A tyrosine stands out on one helix of the target, an acyl carrier protein from an unclassified Candidatus Epulonipiscium. Leucine, valine and methionine side chains lie around it, and acidic residues flank the patch. The binder is a helical minibinder of 90 residues.

Target sequence: MTFDKVKEIISNNLNIPISKIKLKSRLLHDFNADSLDLYQIVMNIEMDFDFEIDEKDIYKIKRVQDIVFIIDDKLSTDIDKKTENF

Starting binder sequence: NIEEKLEEIVDEFIELLIEIINRYKRKLREAGGDEEEKRQIRENAVALVEWAARRLIRRWREENGEEGLEELEIKLAELVIAFIIYIFNQ

The two are predicted to dock like this:
Amino acid sequence: MTFDKVKEIISNNLNIPISKIKLKSRLLHDFNADSLDLYQIVMNIEMDFDFEIDEKDIYKIKRVQDIVFIIDDKLSTDIDKKTENF
Amino acid sequence: NIEEKLEEIVDEFIELLIEIINRYKRKLREAGGDEEEKRQIRENAVALVEWAARRLIRRWREENGEEGLEELEIKLAELVIAFIIYIFNQ
Repeated sequence: MTFDKVKEIISNNLNIPISKIKLKSRLLHDFNADSLDLYQIVMNIEMDFDFEIDEKDIYKIKRVQDIVFIIDDKLSTDIDKKTENF
Repeated sequence: NIEEKLEEIVDEFIELLIEIINRYKRKLREAGGDEEEKRQIRENAVALVEWAARRLIRRWREENGEEGLEELEIKLAELVIAFIIYIFNQ
């Protein structure tokens, strides 16, 4: 499940217990993450899910759910693209 | 002017390298004598630097095409190599 993988990545990057990570949690305010922390999380997301997050979408990330939405939206688009070619 | 754009993006990368150096030197110091943790810290730092370089190259290609691309690739590669040598000596 996307949220479970995202929780693991955030937990590892920020040293925060998985139990404290909620969909509505704010990366900067609730976890004291800075811009470099955000880049590290984005890098690990791209590596685990094997896709690129647009710069404009990175700027919009404020909560954990924003990351989950970006991933789920990309996965849905890739599935649709493959089925449309047939 | 392509030369000015090259200087600006290289400066941007250097500023990022300094931030990464400061963060990861602190992580290495906090790891103490745990050599396995220090190895992972160094590898993570290199991965981040390489990832950042690749994103800057993609941005350059989107904005400027092939003009100056080879020179940018060479400059960033030189900085990445210098960073690798530096961080593995910390």

Every structure and effect on binding described here is a computed estimate, and none has been measured. Mutations are always in the binder, and each design is made from and compared with the reference, the best design up to that point.

## Design 1: I20→P/R23→K

Q: Suppose I20→P/R23→K is introduced into the binder. What happens to its binding?

A: It is predicted to weaken greatly. In the reference, both helix 1 residues rest against target L36, and R23 forms salt bridges with target D34 and D37. The mutant cannot be placed reliably on the target. Proline may distort the helix and lysine may bridge the acids less well, but their effects cannot be separated.

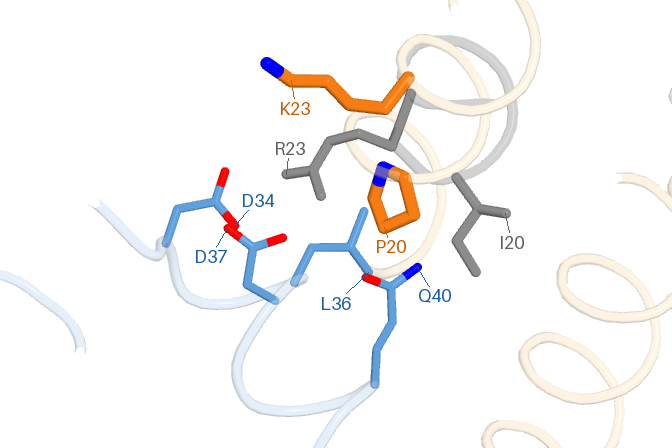
I20→P/R23→K is laid onto the reference pose near target D34, L36, D37 and Q40, with old side chains in gray, new ones in orange and target residues in blue. Throughout, dashed lines are the polar contacts of just the one model drawn; the discussion ignores those that don't recur across predictions.

## Design 2: R55→M

Q: True or false: R55→M strengthens binding to the target.

A: True, predicted binding improves greatly. R55, on helix 2, forms salt bridges with target E46 and E55, hydrogen-bonds to the backbone of target I53 and touches target I58. Methionine gives these up to lie against target Y39 and E55. Binder L16 also gains contact with target Y39, and binder W51 with target I58. A flexible nonpolar side chain may let the helices settle better around the tyrosine. This design becomes the reference, carrying M55 forward.

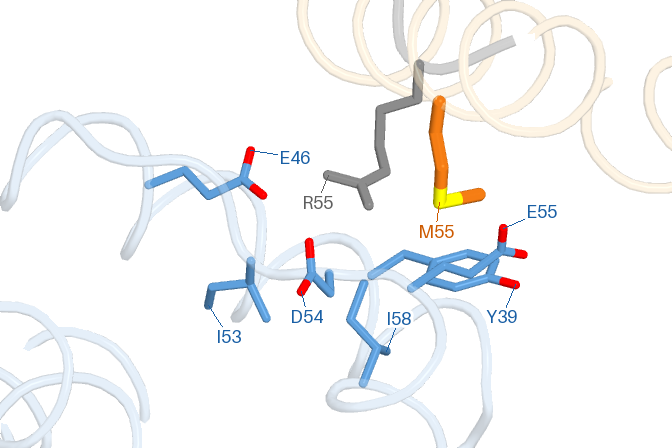
R55→M is shown with target Y39, E46, E55 and I58.

## Design 3: I20→T/L48→F

Q: Would ordering I20→T/L48→F give me a better binder than I have now?

A: No, a much worse one is predicted. Binder I20 normally meets target L36, while L48 on helix 2 sits against target Y39, Q40 and M43. No dependable complex emerges for the mutant. Threonine offers less nonpolar surface and phenylalanine needs more room, so either could contribute.

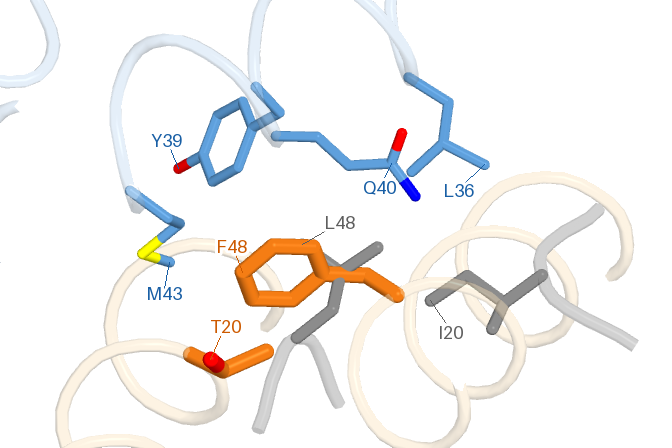
I20→T/L48→F is shown with target L36, Y39, Q40 and M43.

## Design 4: Y24→W/L48→F

Q: Is complex formation favoured or disfavoured by Y24→W/L48→F?

A: It is strongly disfavoured in the model. Y24 on helix 1 hydrogen-bonds to target Q40, whereas tryptophan, which lacks the hydroxyl, finds no stable partner. F48 keeps the leucine's contacts and adds target L36. However, binder L16, I20 and W51 lose touch with target Y39, L36 and I58, respectively, suggesting that the larger rings disturb the surrounding fit.

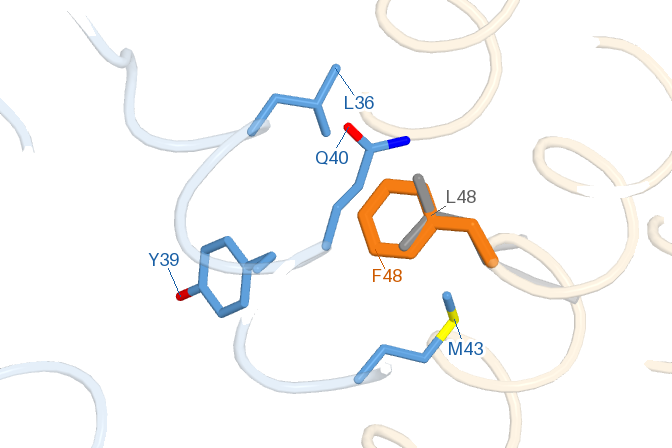
L48→F is shown with target L36, Y39, Q40 and M43.

## Design 5: I20→L/R23→Q

Q: Does I20→L/R23→Q do anything to binding at all?

A: Yes, it is expected to weaken binding sharply. Both original residues contact target L36, and the mutant's position on the target is uncertain. Neutral glutamine cannot reproduce arginine's salt bridges to target D34 and D37, and leucine branches differently from isoleucine. Lost charge, altered shape or both may be responsible.

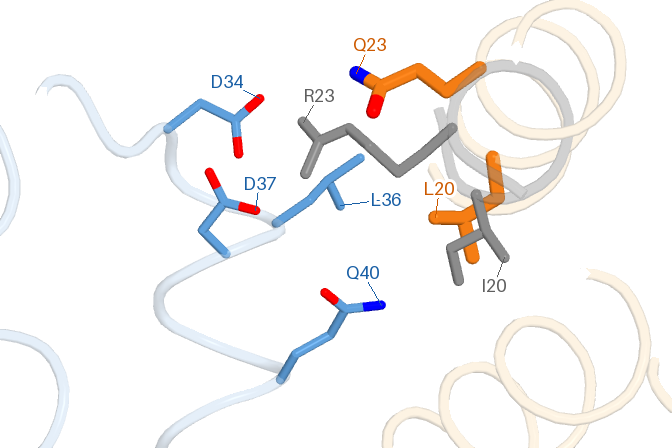
I20→L/R23→Q is shown with target D34, L36, D37 and Q40.

## Design 6: A47→I/R59→K

Q: Does A47→I/R59→K impair binding to the target?

A: Yes, predicted binding is severely impaired. On helix 2 of the reference, A47 touches target M43 and R59 forms a salt bridge with target E55. The mutant has no convincing bound arrangement. Isoleucine may crowd the methionine, and lysine, though still positive, may pair less well with the glutamate.

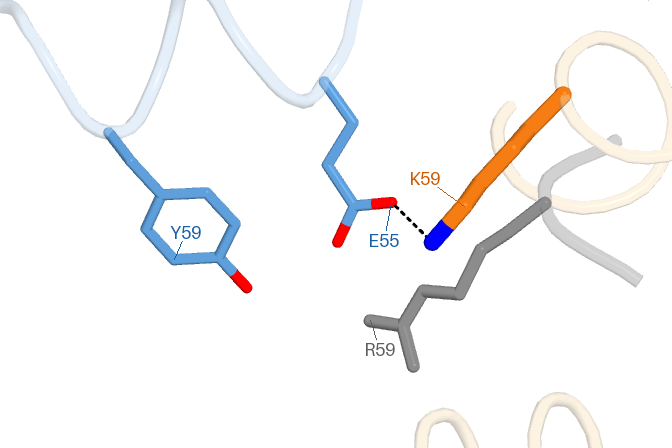
R59→K is shown with target E55 and Y59.

## Design 7: E19→N/I20→F

Q: Suppose the binder carries E19→N/I20→F. How does its binding change?

A: It is predicted to become far weaker. E19 on helix 1 only grazes target L36, while I20 rests against it. The new contacts cannot be assigned reliably. Asparagine is a poorer helix former than glutamate, and phenylalanine may be too bulky here.

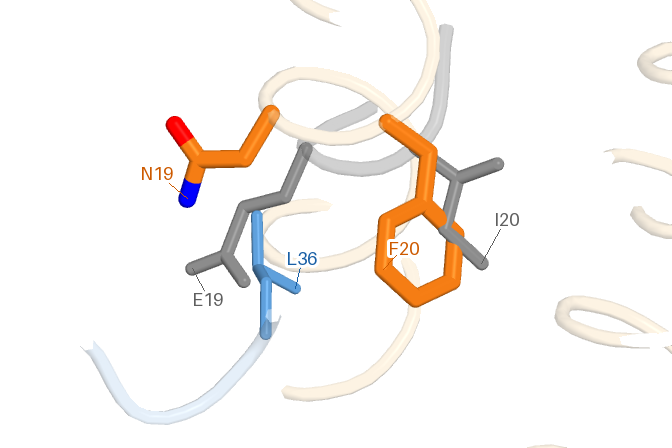
E19→N/I20→F is shown with target L36.

## Design 8: K27→R/W51→A

Q: True or false: K27→R/W51→A makes binding stronger.

A: False; computed binding gets much weaker. K27 on helix 1 just brushes target Q40, but W51 on helix 2 spans target Y39, V42, M43, E46 and I58 and hydrogen-bonds to E46. The mutant finds no trustworthy placement. Losing the broad indole ring is the likelier cause, although this pair does not isolate it.

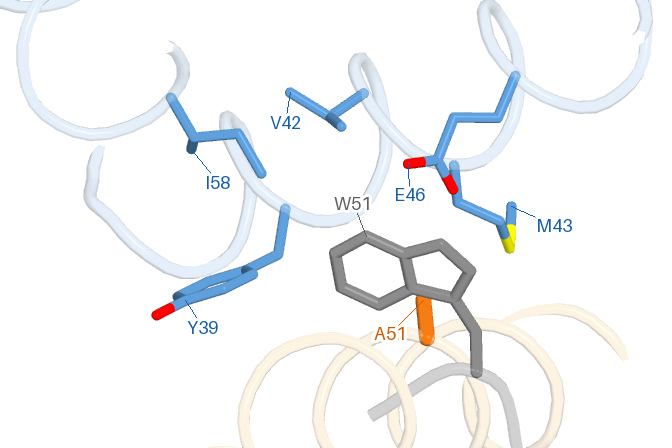
W51→A is shown with target Y39, V42, M43, E46 and I58.

## Design 9: E19→K/R58→Q

Q: Would I get a better binder by ordering E19→K/R58→Q?

A: No, it is expected to be far worse. R58 on helix 2 lies along target E52 and forms a salt bridge that glutamine cannot make. E19→K reverses a charge at the fringe of target L36. With the mutant complex unresolved, the contacts cannot show which matters more.

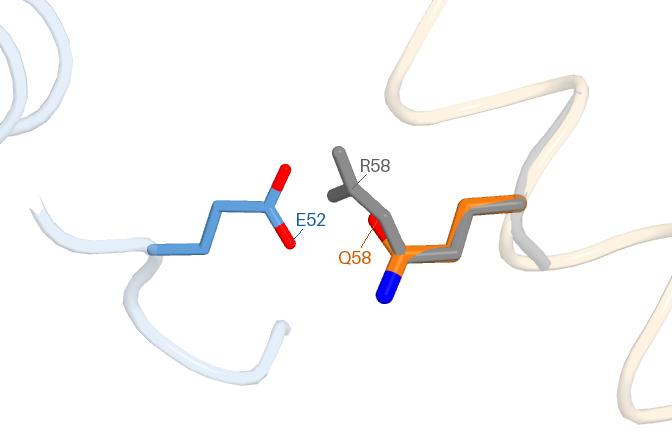
R58→Q is laid onto the reference pose beside target E52.

## Design 10: L16→Q/E19→H

Q: Does L16→Q/E19→H favour or disfavour complex formation?

A: Formation is predicted to be heavily disfavoured. L16 on helix 1 leans on target Y39, and E19 skims target L36. The model gives the mutant no clear binding mode. Polar glutamine may be a poor partner for the tyrosine ring, though histidine could share the blame.

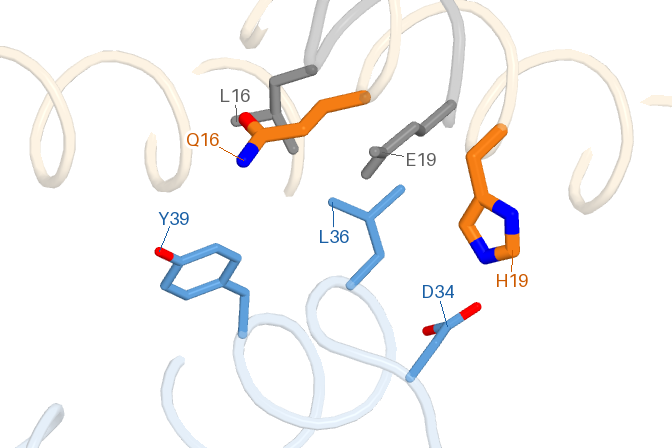
L16→Q/E19→H is shown with target D34, L36 and Y39.

## Design 11: L48→F

Q: Does L48→F alone have any effect on binding?

A: Yes, it weakens predicted binding. Phenylalanine retains target Y39, Q40 and M43 and reaches L36, but binder L16 loses target Y39 and binder W51 loses target I58. The ring seems to gain its contact at its neighbours' expense. The decline is smaller than in design 4, suggesting that Y24→W adds harm there.

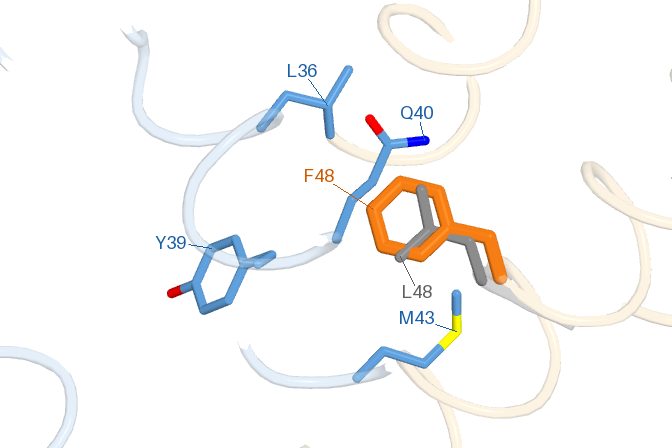
L48→F is shown with target L36, Y39, Q40 and M43.

## Design 12: L16→F

Q: Does L16→F impair binding?

A: Yes, modelled binding suffers greatly. Leucine contacts target Y39, whereas phenylalanine meets target L36 instead. In this setting, the larger residue may leave the tyrosine too poorly covered.

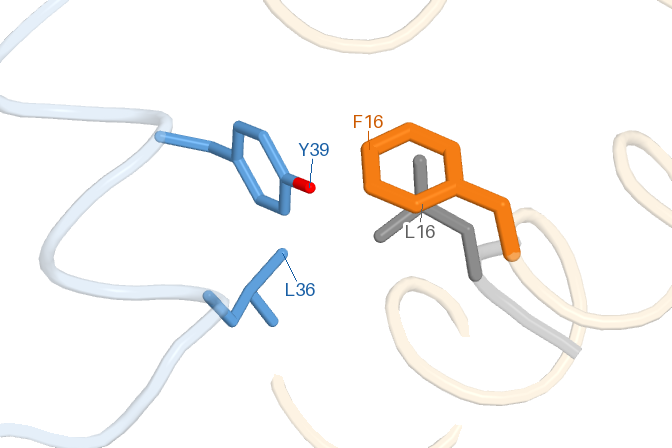
L16→F is shown with target L36 and Y39.

## Design 13: E19→I/I20→F

Q: Suppose E19→I/I20→F is introduced. What happens to binding?

A: A large drop is predicted. Both positions face target L36, E19 only marginally, and the mutant cannot be positioned with confidence. Design 7 fares similarly with a different residue at 19, which casts suspicion on the shared I20→F without isolating it.

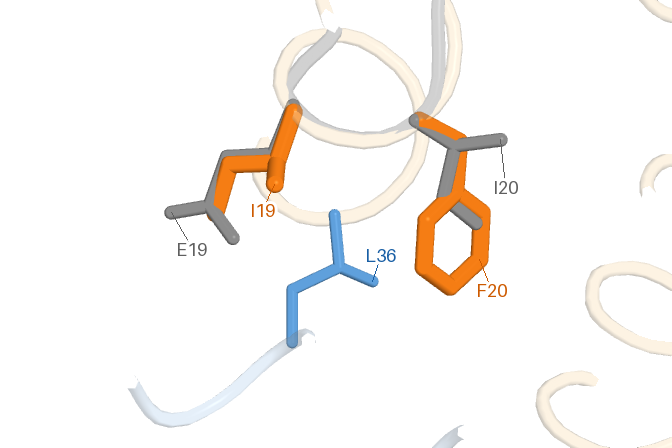
E19→I/I20→F is laid onto the reference pose beside target L36.

## Design 14: W51→M

Q: True or false: W51→M strengthens binding.

A: False; predicted binding is far weaker, and no reliable complex is found. Methionine is nonpolar, but it probably cannot match the indole's reach across target Y39, V42, M43 and I58, and it cannot donate the hydrogen bond to target E46. Here the loss traces to position 51 alone.

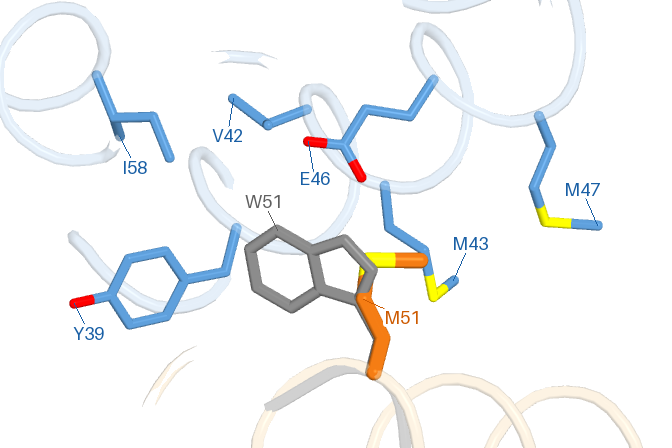
W51→M is laid onto the reference pose near target Y39, V42, M43, E46 and I58.

## Design 15: K27→R/M55→I

Q: Would ordering K27→R/M55→I improve on the reference?

A: No, the model expects a much worse binder. Where K27 hardly reaches target Q40, arginine hydrogen-bonds to it and forms a salt bridge with target D37. At binder position 55, isoleucine keeps target E55 but loses Y39. Its shorter, branched shape may fit less well than methionine, though neither mutation is tested alone. New polar contacts do not guarantee a better design.

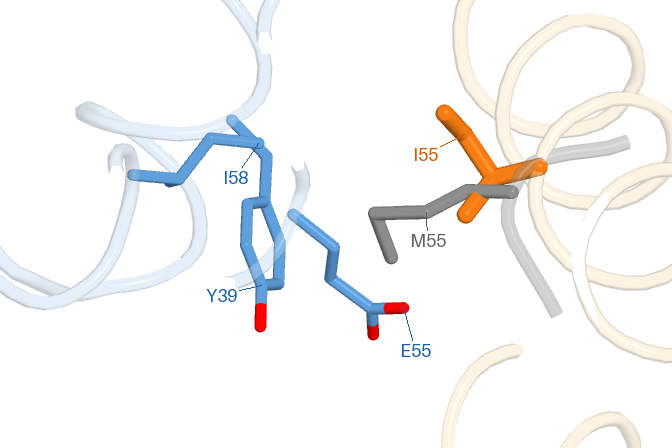
M55→I is shown with target Y39, E55 and I58.

## Design 16: L16→F/A52→F

Q: Is complex formation favoured or disfavoured by L16→F/A52→F?

A: It is predicted to be strongly favoured. A52 on helix 2 has no consistent target contact, but F52 reaches target Y39. F16 keeps the leucine's contact with Y39 and adds target L36. Binder E19 also settles against L36, while binder M55 leaves Y39.

Only F52 distinguishes this from design 12, so it turns a harmful mutation into part of a helpful pair, perhaps by forming an aromatic cluster around the tyrosine. Its effect without F16 is unknown. Both mutations are carried forward.

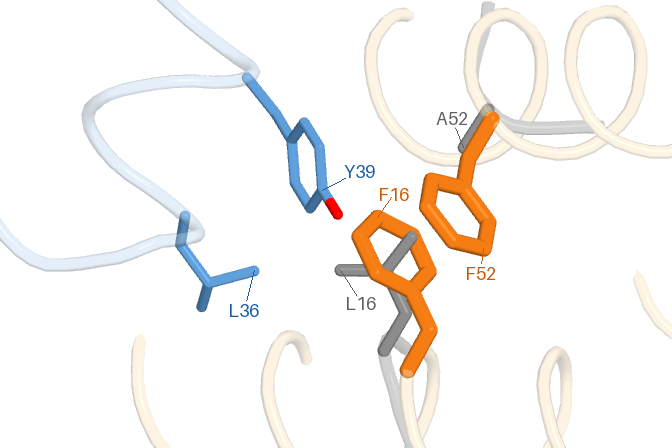
L16→F/A52→F is shown with target L36 and Y39.

## What the target wants

The best design overall is design 16, which carries L16→F/A52→F/R55→M. It is predicted to bind far better than the starting binder, with a confidently modelled interface.

Final binder sequence: NIEEKLEEIVDEFIEFLIEIINRYKRKLREAGGDEEEKRQIRENAVALVEWFARMLIRRWREENGEEGLEELEIKLAELVIAFIIYIFNQ

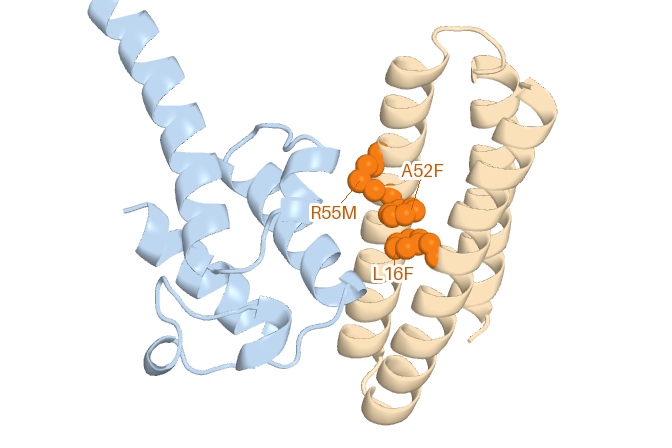
The final complex is shown with the target in pale blue, the binder in pale orange and the side chains that differ from the start as orange spheres.

The predictions favour a close-fitting nonpolar centre over target L36, Y39 and M43. On the binder, this means tryptophan at 51, phenylalanines together at 16 and 52, leucine rather than phenylalanine at 48, and methionine rather than arginine at 55. Branched I20 and small A47 are also worth keeping, although they are changed only in pairs.

Around that centre, the favoured design retains polar partners: binder R23 for target D34 and D37, Y24 for target Q40, R58 for target E52, and R59 for target E55. The evidence for these also comes from paired mutations.

The predictions argue against shrinking W51, introducing F16 without F52, or disturbing I20 and the flanking arginines. They favour judging a mutation by the fit of the whole interface, since a salt bridge can be worth losing and an added contact can come at the cost of others.